Antibody mutations against a DUF4031 domain-containing protein

The target is the DUF4031 domain-containing protein of Cupriavidus sp. USMAA2-4, whose residues carry no prefix: MAIYVDDECIPWRGKQWCHLVADSLTELHEFARRLGLRRTWFQERSVYPHYDVTVSVRDKALTLGASMGDRSTIITCAKQLKAELYAERIAVPQS

The starting antibody Fv, numbered sequentially along its heavy (H:) and light (L:) chains: VH: QVQLKESGPGLVAPSQSLSITCTVSGFSLTDYNVNWVRQPPGKGLEWLGMIEYNGDTSYNSALKSRLSISKDNSKSQVFLKMNSLHTDDTARYYCAREDRYAMGYWGQGTTLTVSS VL: DIQMTQSPASLSASVGETVTITCRASGNIYEFLAWYQQKQGKSPQLLVYYGSSLADGVPSRFSGSGSGTQYSLKINSLQPEDFGSYYCQHLSHDTTTFGGGTKLEIK

The two are predicted to dock like this:
Amino acid sequence: MAIYVDDECIPWRGKQWCHLVADSLTELHEFARRLGLRRTWFQERSVYPHYDVTVSVRDKALTLGASMGDRSTIITCAKQLKAELYAERIAVPQS
Amino acid sequence: QVQLKESGPGLVAPSQSLSITCTVSGFSLTDYNVNWVRQPPGKGLEWLGMIEYNGDTSYNSALKSRLSISKDNSKSQVFLKMNSLHTDDTARYYCAREDRYAMGYWGQGTTLTVSS
Amino acid sequence: DIQMTQSPASLSASVGETVTITCRASGNIYEFLAWYQQKQGKSPQLLVYYGSSLADGVPSRFSGSGSGTQYSLKINSLQPEDFGSYYCQHLSHDTTTFGGGTKLEIK
Repeated sequence: MAIYVDDECIPWRGKQWCHLVADSLTELHEFARRLGLRRTWFQERSVYPHYDVTVSVRDKALTLGASMGDRSTIITCAKQLKAELYAERIAVPQS
Repeated sequence: QVQLKESGPGLVAPSQSLSITCTVSGFSLTDYNVNWVRQPPGKGLEWLGMIEYNGDTSYNSALKSRLSISKDNSKSQVFLKMNSLHTDDTARYYCAREDRYAMGYWGQGTTLTVSS
Repeated sequence: DIQMTQSPASLSASVGETVTITCRASGNIYEFLAWYQQKQGKSPQLLVYYGSSLADGVPSRFSGSGSGTQYSLKINSLQPEDFGSYYCQHLSHDTTTFGGGTKLEIK
């Protein structure tokens, strides 16, 4: 199990934003709940699925066991998450 | 255009139960959480609970034993049920769509009066 | 559960003045806090989300700030349309809590 945050610190609407990713959707969503994030904040439709976190929430994540990830690590995790989302969509009957 | 509209019975006797319906348009209930909030006359806002996009519910712990939230995605309706009404439950009841990080769209509210 | 203490409960001010309303949380809320305006007889309207991010269409005279347990809404150069009630709100993964509100009245 591995949870990663980056240090991109992208400015948006007066805050600095970083990305939170993980090796799997299950790990990511469980960790996000521990951070206080709501499932609907997940960027499911992004090219790189993730949660956005501010620097203060990133610091909480590191305290709770996340690791700093470099850009290649973040992208690798996000690609795995995207593949998992696609597989889930195909496996569930649409109604 | 995103809209929410509450409808309910208006006047109910103590100890009875009520159901308030939130009818939404301009978005799908499978994509957004919907929250219920009430406001007694002249008082502040009180969160009652929410129903999440996937149907999961959460409630204000002080009211949890008396509340039930459900929805019908195909009819674009969210339901608030409250049992064992007291006169203290007299309030304006709102439903609100939760946008990321906050409640961005609110209904106009509907007034419930609990009186003998 | 996080408790929100909002102050003051009421405030009188004149057009053109600057006012500040505060919310204190019982624990660190990591800027998961919103501010709402409610005019008499109307539904609440979102002003600020995530502690300091201004909602679309909200005049720049409104600003939110704070971190940890202390948060503020500042209204510069009050306009006649700014009088009404203001509420802070904290969100966690499964709970929402409003502050007690501040009634802003014309002096």

All structures and outcomes here are computed rather than measured, with each design scored at its predicted binding interface.

Q: Round 1 changes E to V at position H:98, in CDR-H3. How does the design fare?

A: It comes out far behind in the prediction. H:E98 lies against the target's R38 and forms a salt bridge with it, whereas the valine variant cannot be placed reliably on the target. Removing the countercharge to R38 probably undermines the pose. The starting antibody remains the working design.

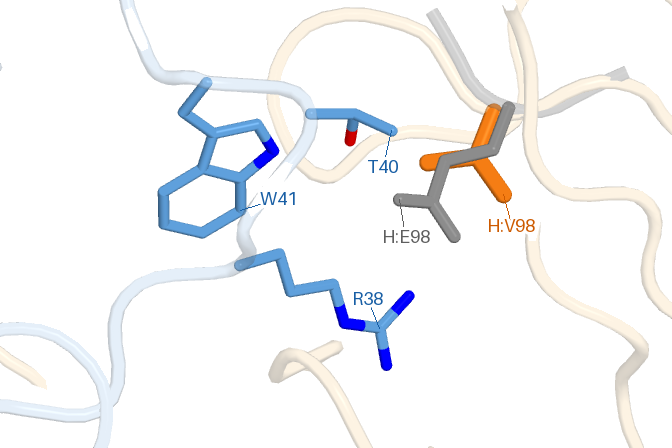
E to V at H:98, laid onto the earlier pose near R38, T40 and W41, with the old side chain gray, the new one orange and target residues blue. Here and below, any dashes link polar atoms that lie close in one sampled model; a bond that most other predictions lack is treated as absent in the text.

Q: Round 2 changes Y to I at position L:49, in the framework. What follows?

A: The variant is a better predicted binder and becomes the working design. L:Y49 hydrogen-bonds to R13, while isoleucine keeps no consistent contact with the target. The contacts do not explain the gain, though that hydrogen bond is evidently dispensable.

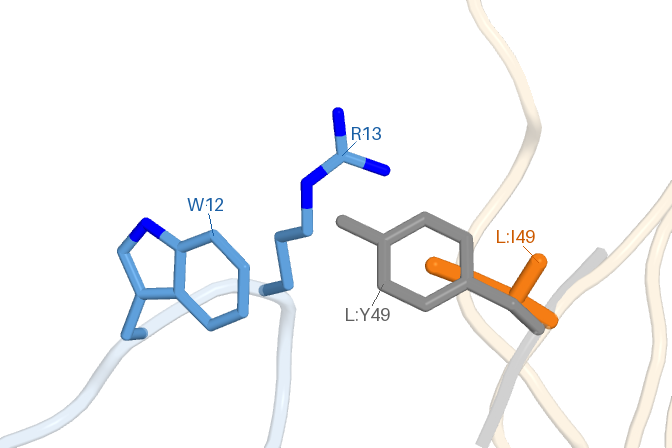
Y to I at L:49, beside W12 and R13.

Q: Round 3 pairs E to Q at position H:98 with D to E at position L:56, in CDR-L2. What is the result?

A: The pair is far inferior by the score and is dropped. H:E98 and L:D56 form salt bridges with R38 and R13 respectively, but the variant has no dependable pose. Glutamine keeps glutamate's shape without its charge, so round 1 makes H:98 the likelier cause, although the mutations are not separated here.

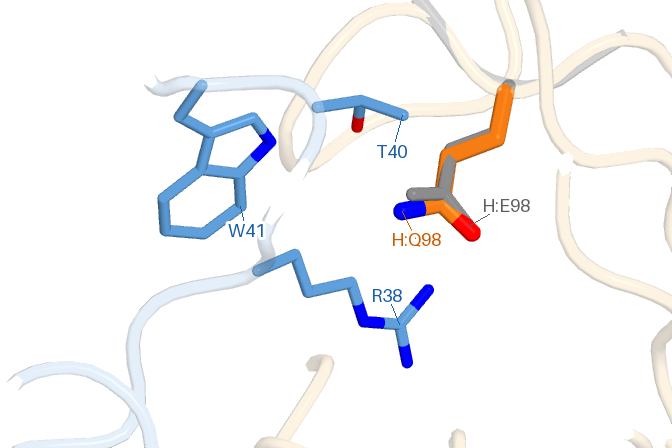
E to Q at H:98, laid onto the earlier pose near R38, T40 and W41.

Q: Round 4 combines Y to L at position L:50, in CDR-L2, with L to Q at position L:91, in CDR-L3. How does it compare?

A: It comes out far ahead in the prediction, and both mutations join L:I49 in the working design. L:Y50 rests against K15, W17 and T54; leucine retains only W17 of these, along with the backbone hydrogen bond to K15. L:Q91 stays against R38 but gives up leucine's contact with W41.

Nearby, L:I49 now meets R13, L:S53 shifts its hydrogen bond from the backbone of R13 to the side chain, and the L:D56 salt bridge disappears. A smaller residue at L:50 may let the loop settle differently, and glutamine may suit the charged R38, but this round cannot divide the credit.

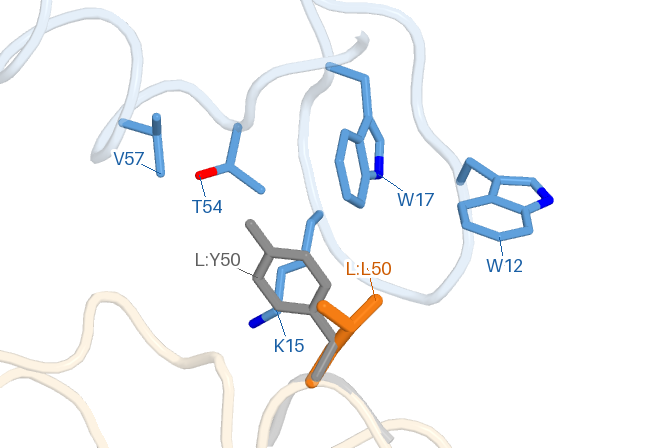
Y to L at L:50, among W12, K15, W17, T54 and V57.

Q: What does Y to M at position H:101, in CDR-H3, do in round 5?

A: It gives a poorer predicted binder and is not kept. Methionine reaches W17 and W41 just as tyrosine does, but neighboring H:R100 loses touch with W41. A flexible chain may fit these tryptophans less well than a broad, flat ring.

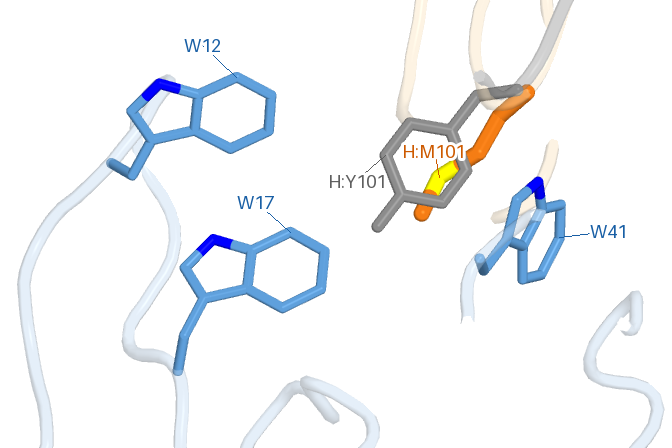
Y to M at H:101, near W12, W17 and W41.

Q: Round 6 changes L to Y at position L:50, leaving L:Q91 in place. Where does that land?

A: Far behind in the prediction, so leucine stays. Tyrosine keeps the K15 backbone bond and the W17 contact, adds T54, and brings back the L:D56 salt bridge to R13. In CDR-L1, however, L:Y30 parts from S56 and V57, and L:E31 no longer nestles against K15. This isolates leucine as important, perhaps because the bulkier ring keeps CDR-L1 from seating closely.

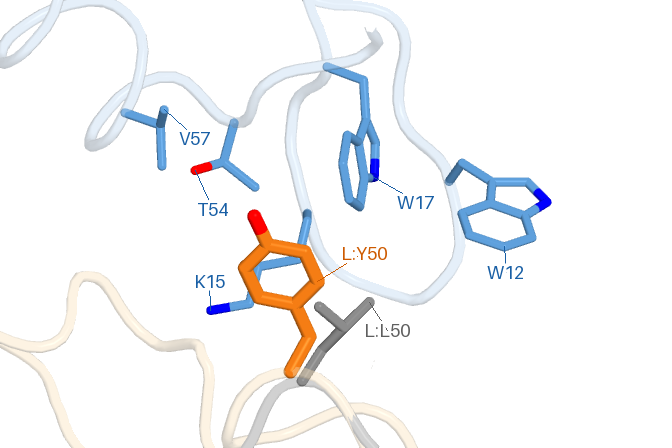
L to Y at L:50, among W12, K15, W17, T54 and V57.

Q: In round 7, the mutation is Y to R at position H:53, in CDR-H2. What happens?

A: The score is about level, and the working design stands. Tyrosine lies against R39 and T40, arginine against T40 alone. H:N33 gains contact and a hydrogen bond with T40, and H:Y101 reaches W12, without any net benefit.

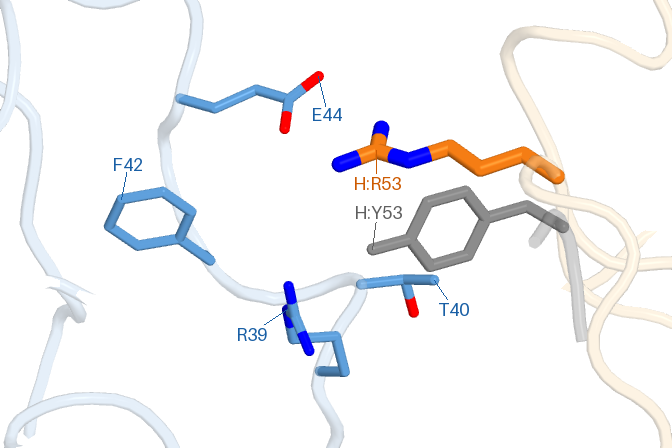
Y to R at H:53, near R39, T40, F42 and E44.

Q: And Y to Q at position H:53, in round 8?

A: The prediction is essentially unchanged, and tyrosine is retained. Glutamine also touches T40 but not R39, this time with no gains elsewhere. The ring's contact with R39 therefore seems to contribute little.

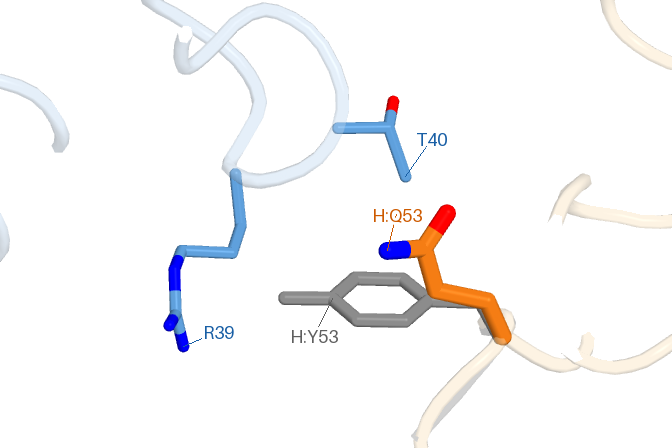
Y to Q at H:53, beside R39 and T40.

Q: Round 9 makes Y to W at position H:101 and L to V at position L:50. How do they do together?

A: They make a much poorer predicted binder, and neither is kept. Tryptophan adds W12 to the W17 and W41 contacts. Valine keeps the backbone bond and W17, and also leans on K15. Yet the CDR-L1 contacts lost in round 6 vanish again as the L:D56 salt bridge returns. Either the larger ring or the shorter, branched valine could be shifting the light chain.

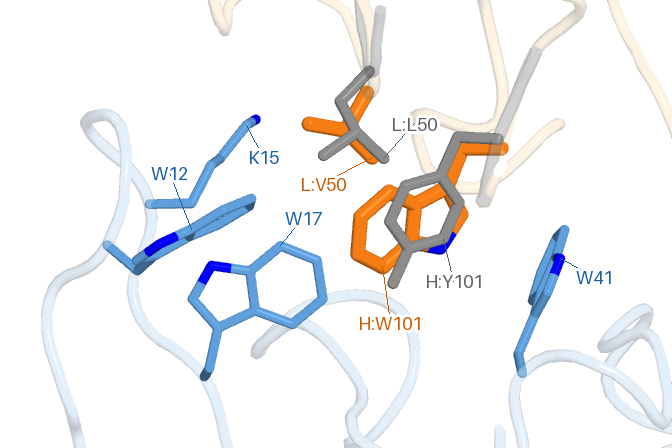
Y to W at H:101 and L to V at L:50, with W12, K15, W17 and W41.

Q: Round 10 alters CDR-H3 with R to F at position H:100 and Y to P at position H:101. What is the outcome?

A: The variant is inferior by the score and is set aside. In the working design, H:R100 touches W41 and forms a salt bridge with D52. Phenylalanine trades that bridge for a spot among W12, W17 and W41, while proline keeps W41 but loses W17. The ring next door may not replace tyrosine, or proline may constrain the loop; the pair leaves this open.

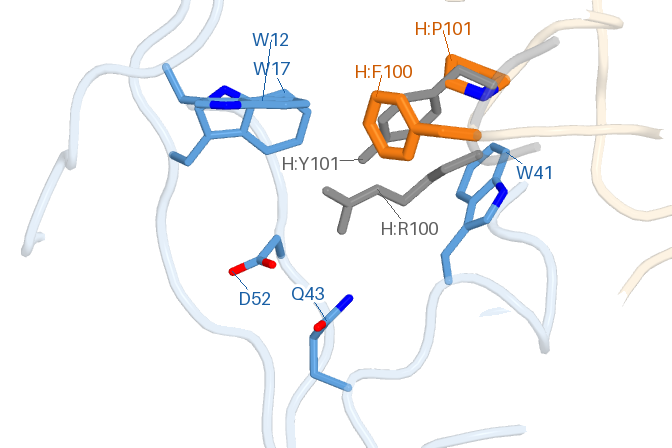
R to F at H:100 and Y to P at H:101, with W12, W17, W41, Q43 and D52.

Q: How does Y to H at position H:53 perform in round 11?

A: It roughly ties in the prediction and is not adopted. Histidine's smaller ring preserves the contacts with R39 and T40. Since arginine and glutamine also serve, this position appears to ask for no particular chemistry.

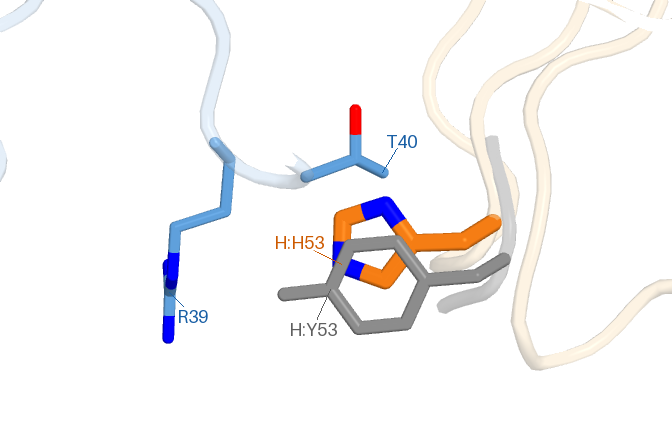
Y to H at H:53, beside R39 and T40.

Q: Round 12 joins I to Y at position L:49 with T to V at position L:96, in CDR-L3. What results?

A: The design falls behind in the prediction, and both mutations are discarded. Tyrosine hydrogen-bonds to R13 where isoleucine rests against it. Valine, lacking threonine's hydroxyl, loses a hydrogen bond to R38 and only grazes it. The H:R100 bridge to D52 and the L:Y30 contact with V57 also go. Round 2 already disfavors L:Y49, so the cost of valine itself is uncertain.

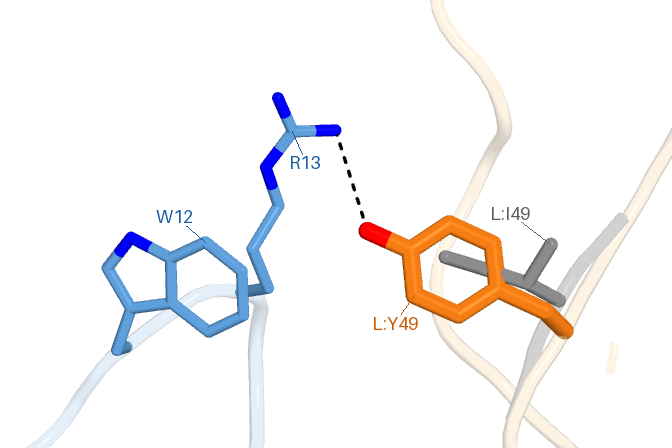
I to Y at L:49, beside W12 and R13.

Q: Round 13 brings F to S at position L:32, in CDR-L1, and S to E at position L:53, in CDR-L2. How does it turn out?

A: It is a far poorer predicted binder, so the working design holds. L:F32 sits against the hydrophobic L37, W41 and V57, whereas serine merely brushes W41. Glutamate stays beside R13 but hydrogen-bonds to the backbone of G14 instead, and L:I49 loses R13. Uncovering the hydrophobic patch is a plausible main cost, though it is not tested alone.

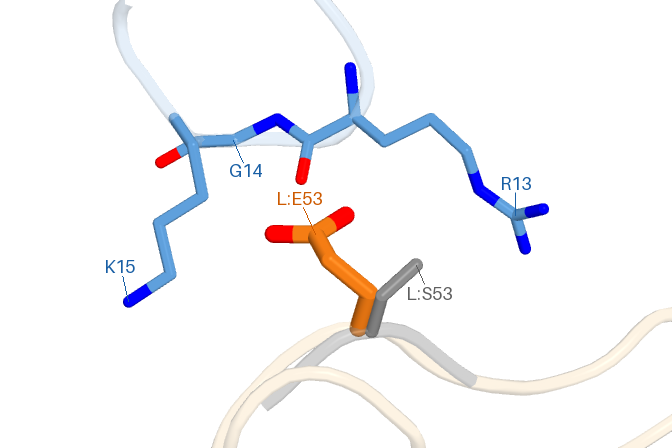
S to E at L:53, near R13, G14 and K15.

Q: What comes of N to F at position H:35, in CDR-H1, in round 14?

A: The variant is much inferior by the score, and asparagine stays. H:N35 hardly reaches R38, while phenylalanine presses against it. L:H93 gains a hydrogen bond to the backbone of R33, but L:Y30 leaves V57 and L:E31 loosens against K15. The ring probably crowds the polar pocket around R38 and shifts the pose.

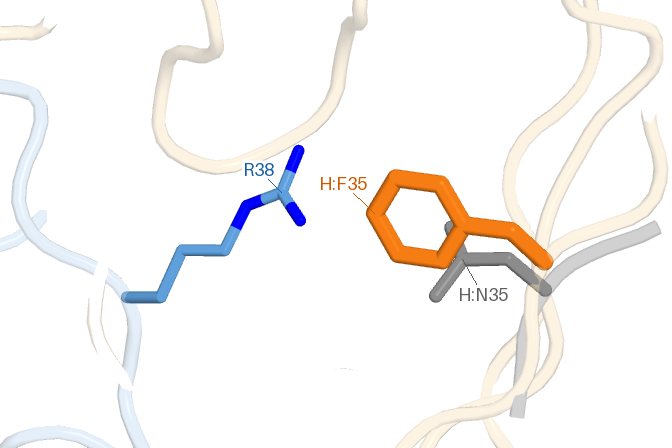
N to F at H:35, beside R38.

Q: Round 15 couples D to R at position H:31, in CDR-H1, with S to N at position L:92, in CDR-L3. What is the effect?

A: The pair is about even in the prediction and is not carried forward. Arginine replaces a salt bridge to R45 with a nearby like charge, and H:R100 loses its bridge to D52. L:N92 keeps the hydrogen bond to R38, which uses the binder's backbone and so needs no serine. Unless the mutations offset each other, neither bridge seems essential.

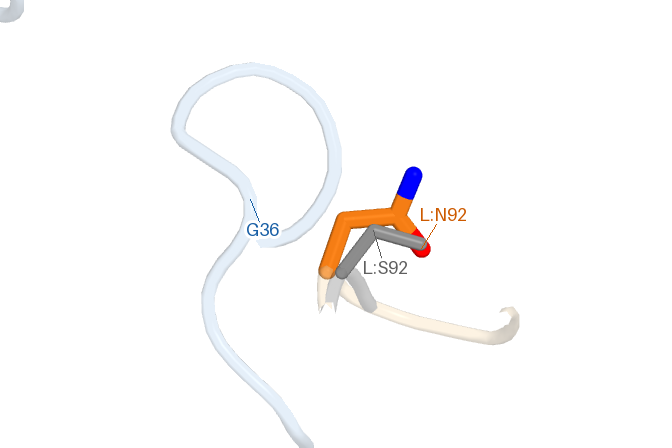
S to N at L:92, near G36.

Q: Round 16 changes Y to H at position H:101. How does it compare?

A: It comes out behind in the prediction, so tyrosine remains. Histidine keeps W41 but loses W17, and L:H93 loses its backbone hydrogen bond with G36. Together with round 5, this suggests that tyrosine's size and shape suit the tryptophan pair.

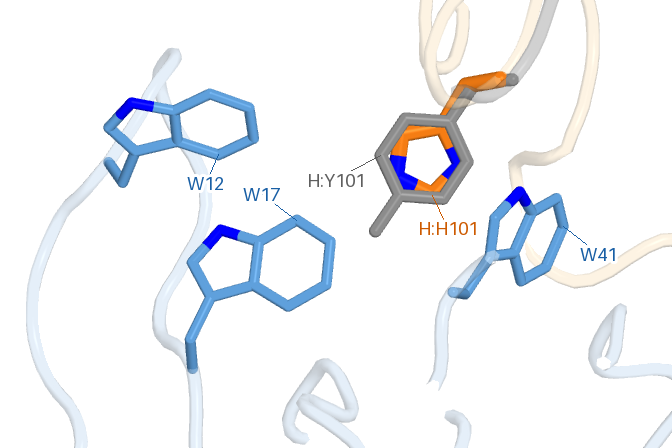
Y to H at H:101, near W12, W17 and W41.

Q: Round 17 changes S to A at position L:52, in CDR-L2. What does that do?

A: The score hardly moves, and serine is left in place. It only skims K15 in the working design, and alanine makes no lasting contact, so the hydroxyl appears to add little.

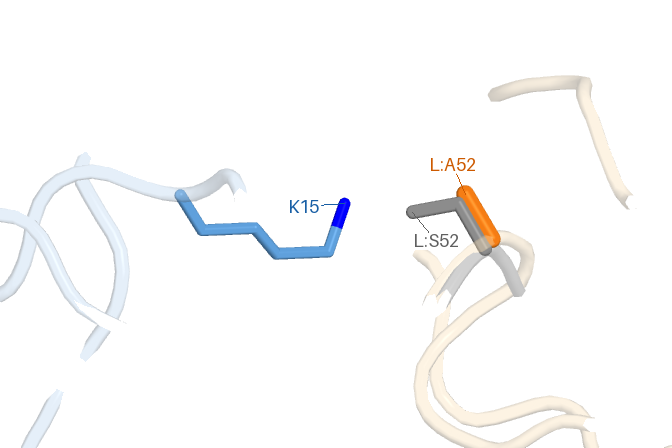
S to A at L:52, beside K15.

The best design overall comes from round 4, carries L:I49, L:L50 and L:Q91, and is a far better predicted binder than the start, with a confidently modelled interface: VH: QVQLKESGPGLVAPSQSLSITCTVSGFSLTDYNVNWVRQPPGKGLEWLGMIEYNGDTSYNSALKSRLSISKDNSKSQVFLKMNSLHTDDTARYYCAREDRYAMGYWGQGTTLTVSS VL: DIQMTQSPASLSASVGETVTITCRASGNIYEFLAWYQQKQGKSPQLLVILGSSLADGVPSRFSGSGSGTQYSLKINSLQPEDFGSYYCQHQSHDTTTFGGGTKLEIK

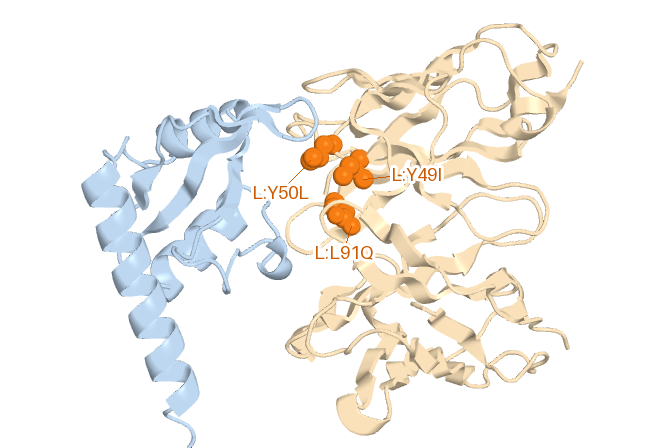
The whole final complex, with the target pale blue, the binder pale orange and the side chains that differ from the start as orange spheres.

The predictions favor a binder that surrounds the target's R38 with polar partners: the negative charge of H:E98, the hydroxyl of L:T96 and the backbones of L:S92 and L:T95, with L:Q91 alongside and no bulky ring at H:35. On the hydrophobic surface, they favor H:Y101 across W17 and W41 and, on less direct evidence, L:F32 against L37, W41 and V57. Near R13, K15 and W17, they prefer isoleucine at L:49 and leucine at L:50 to tyrosines, with CDR-L1 seated against K15, S56 and V57.

H:53 and L:52 tolerate the substitutions tried, and H:31 and L:92 appear to as well. The predictions argue against neutralizing H:98, putting methionine or histidine at H:101, or pursuing extra contacts for their own sake: the L:D56 salt bridge to R13 repeatedly returns in poorer designs, usually as CDR-L1 loses contact.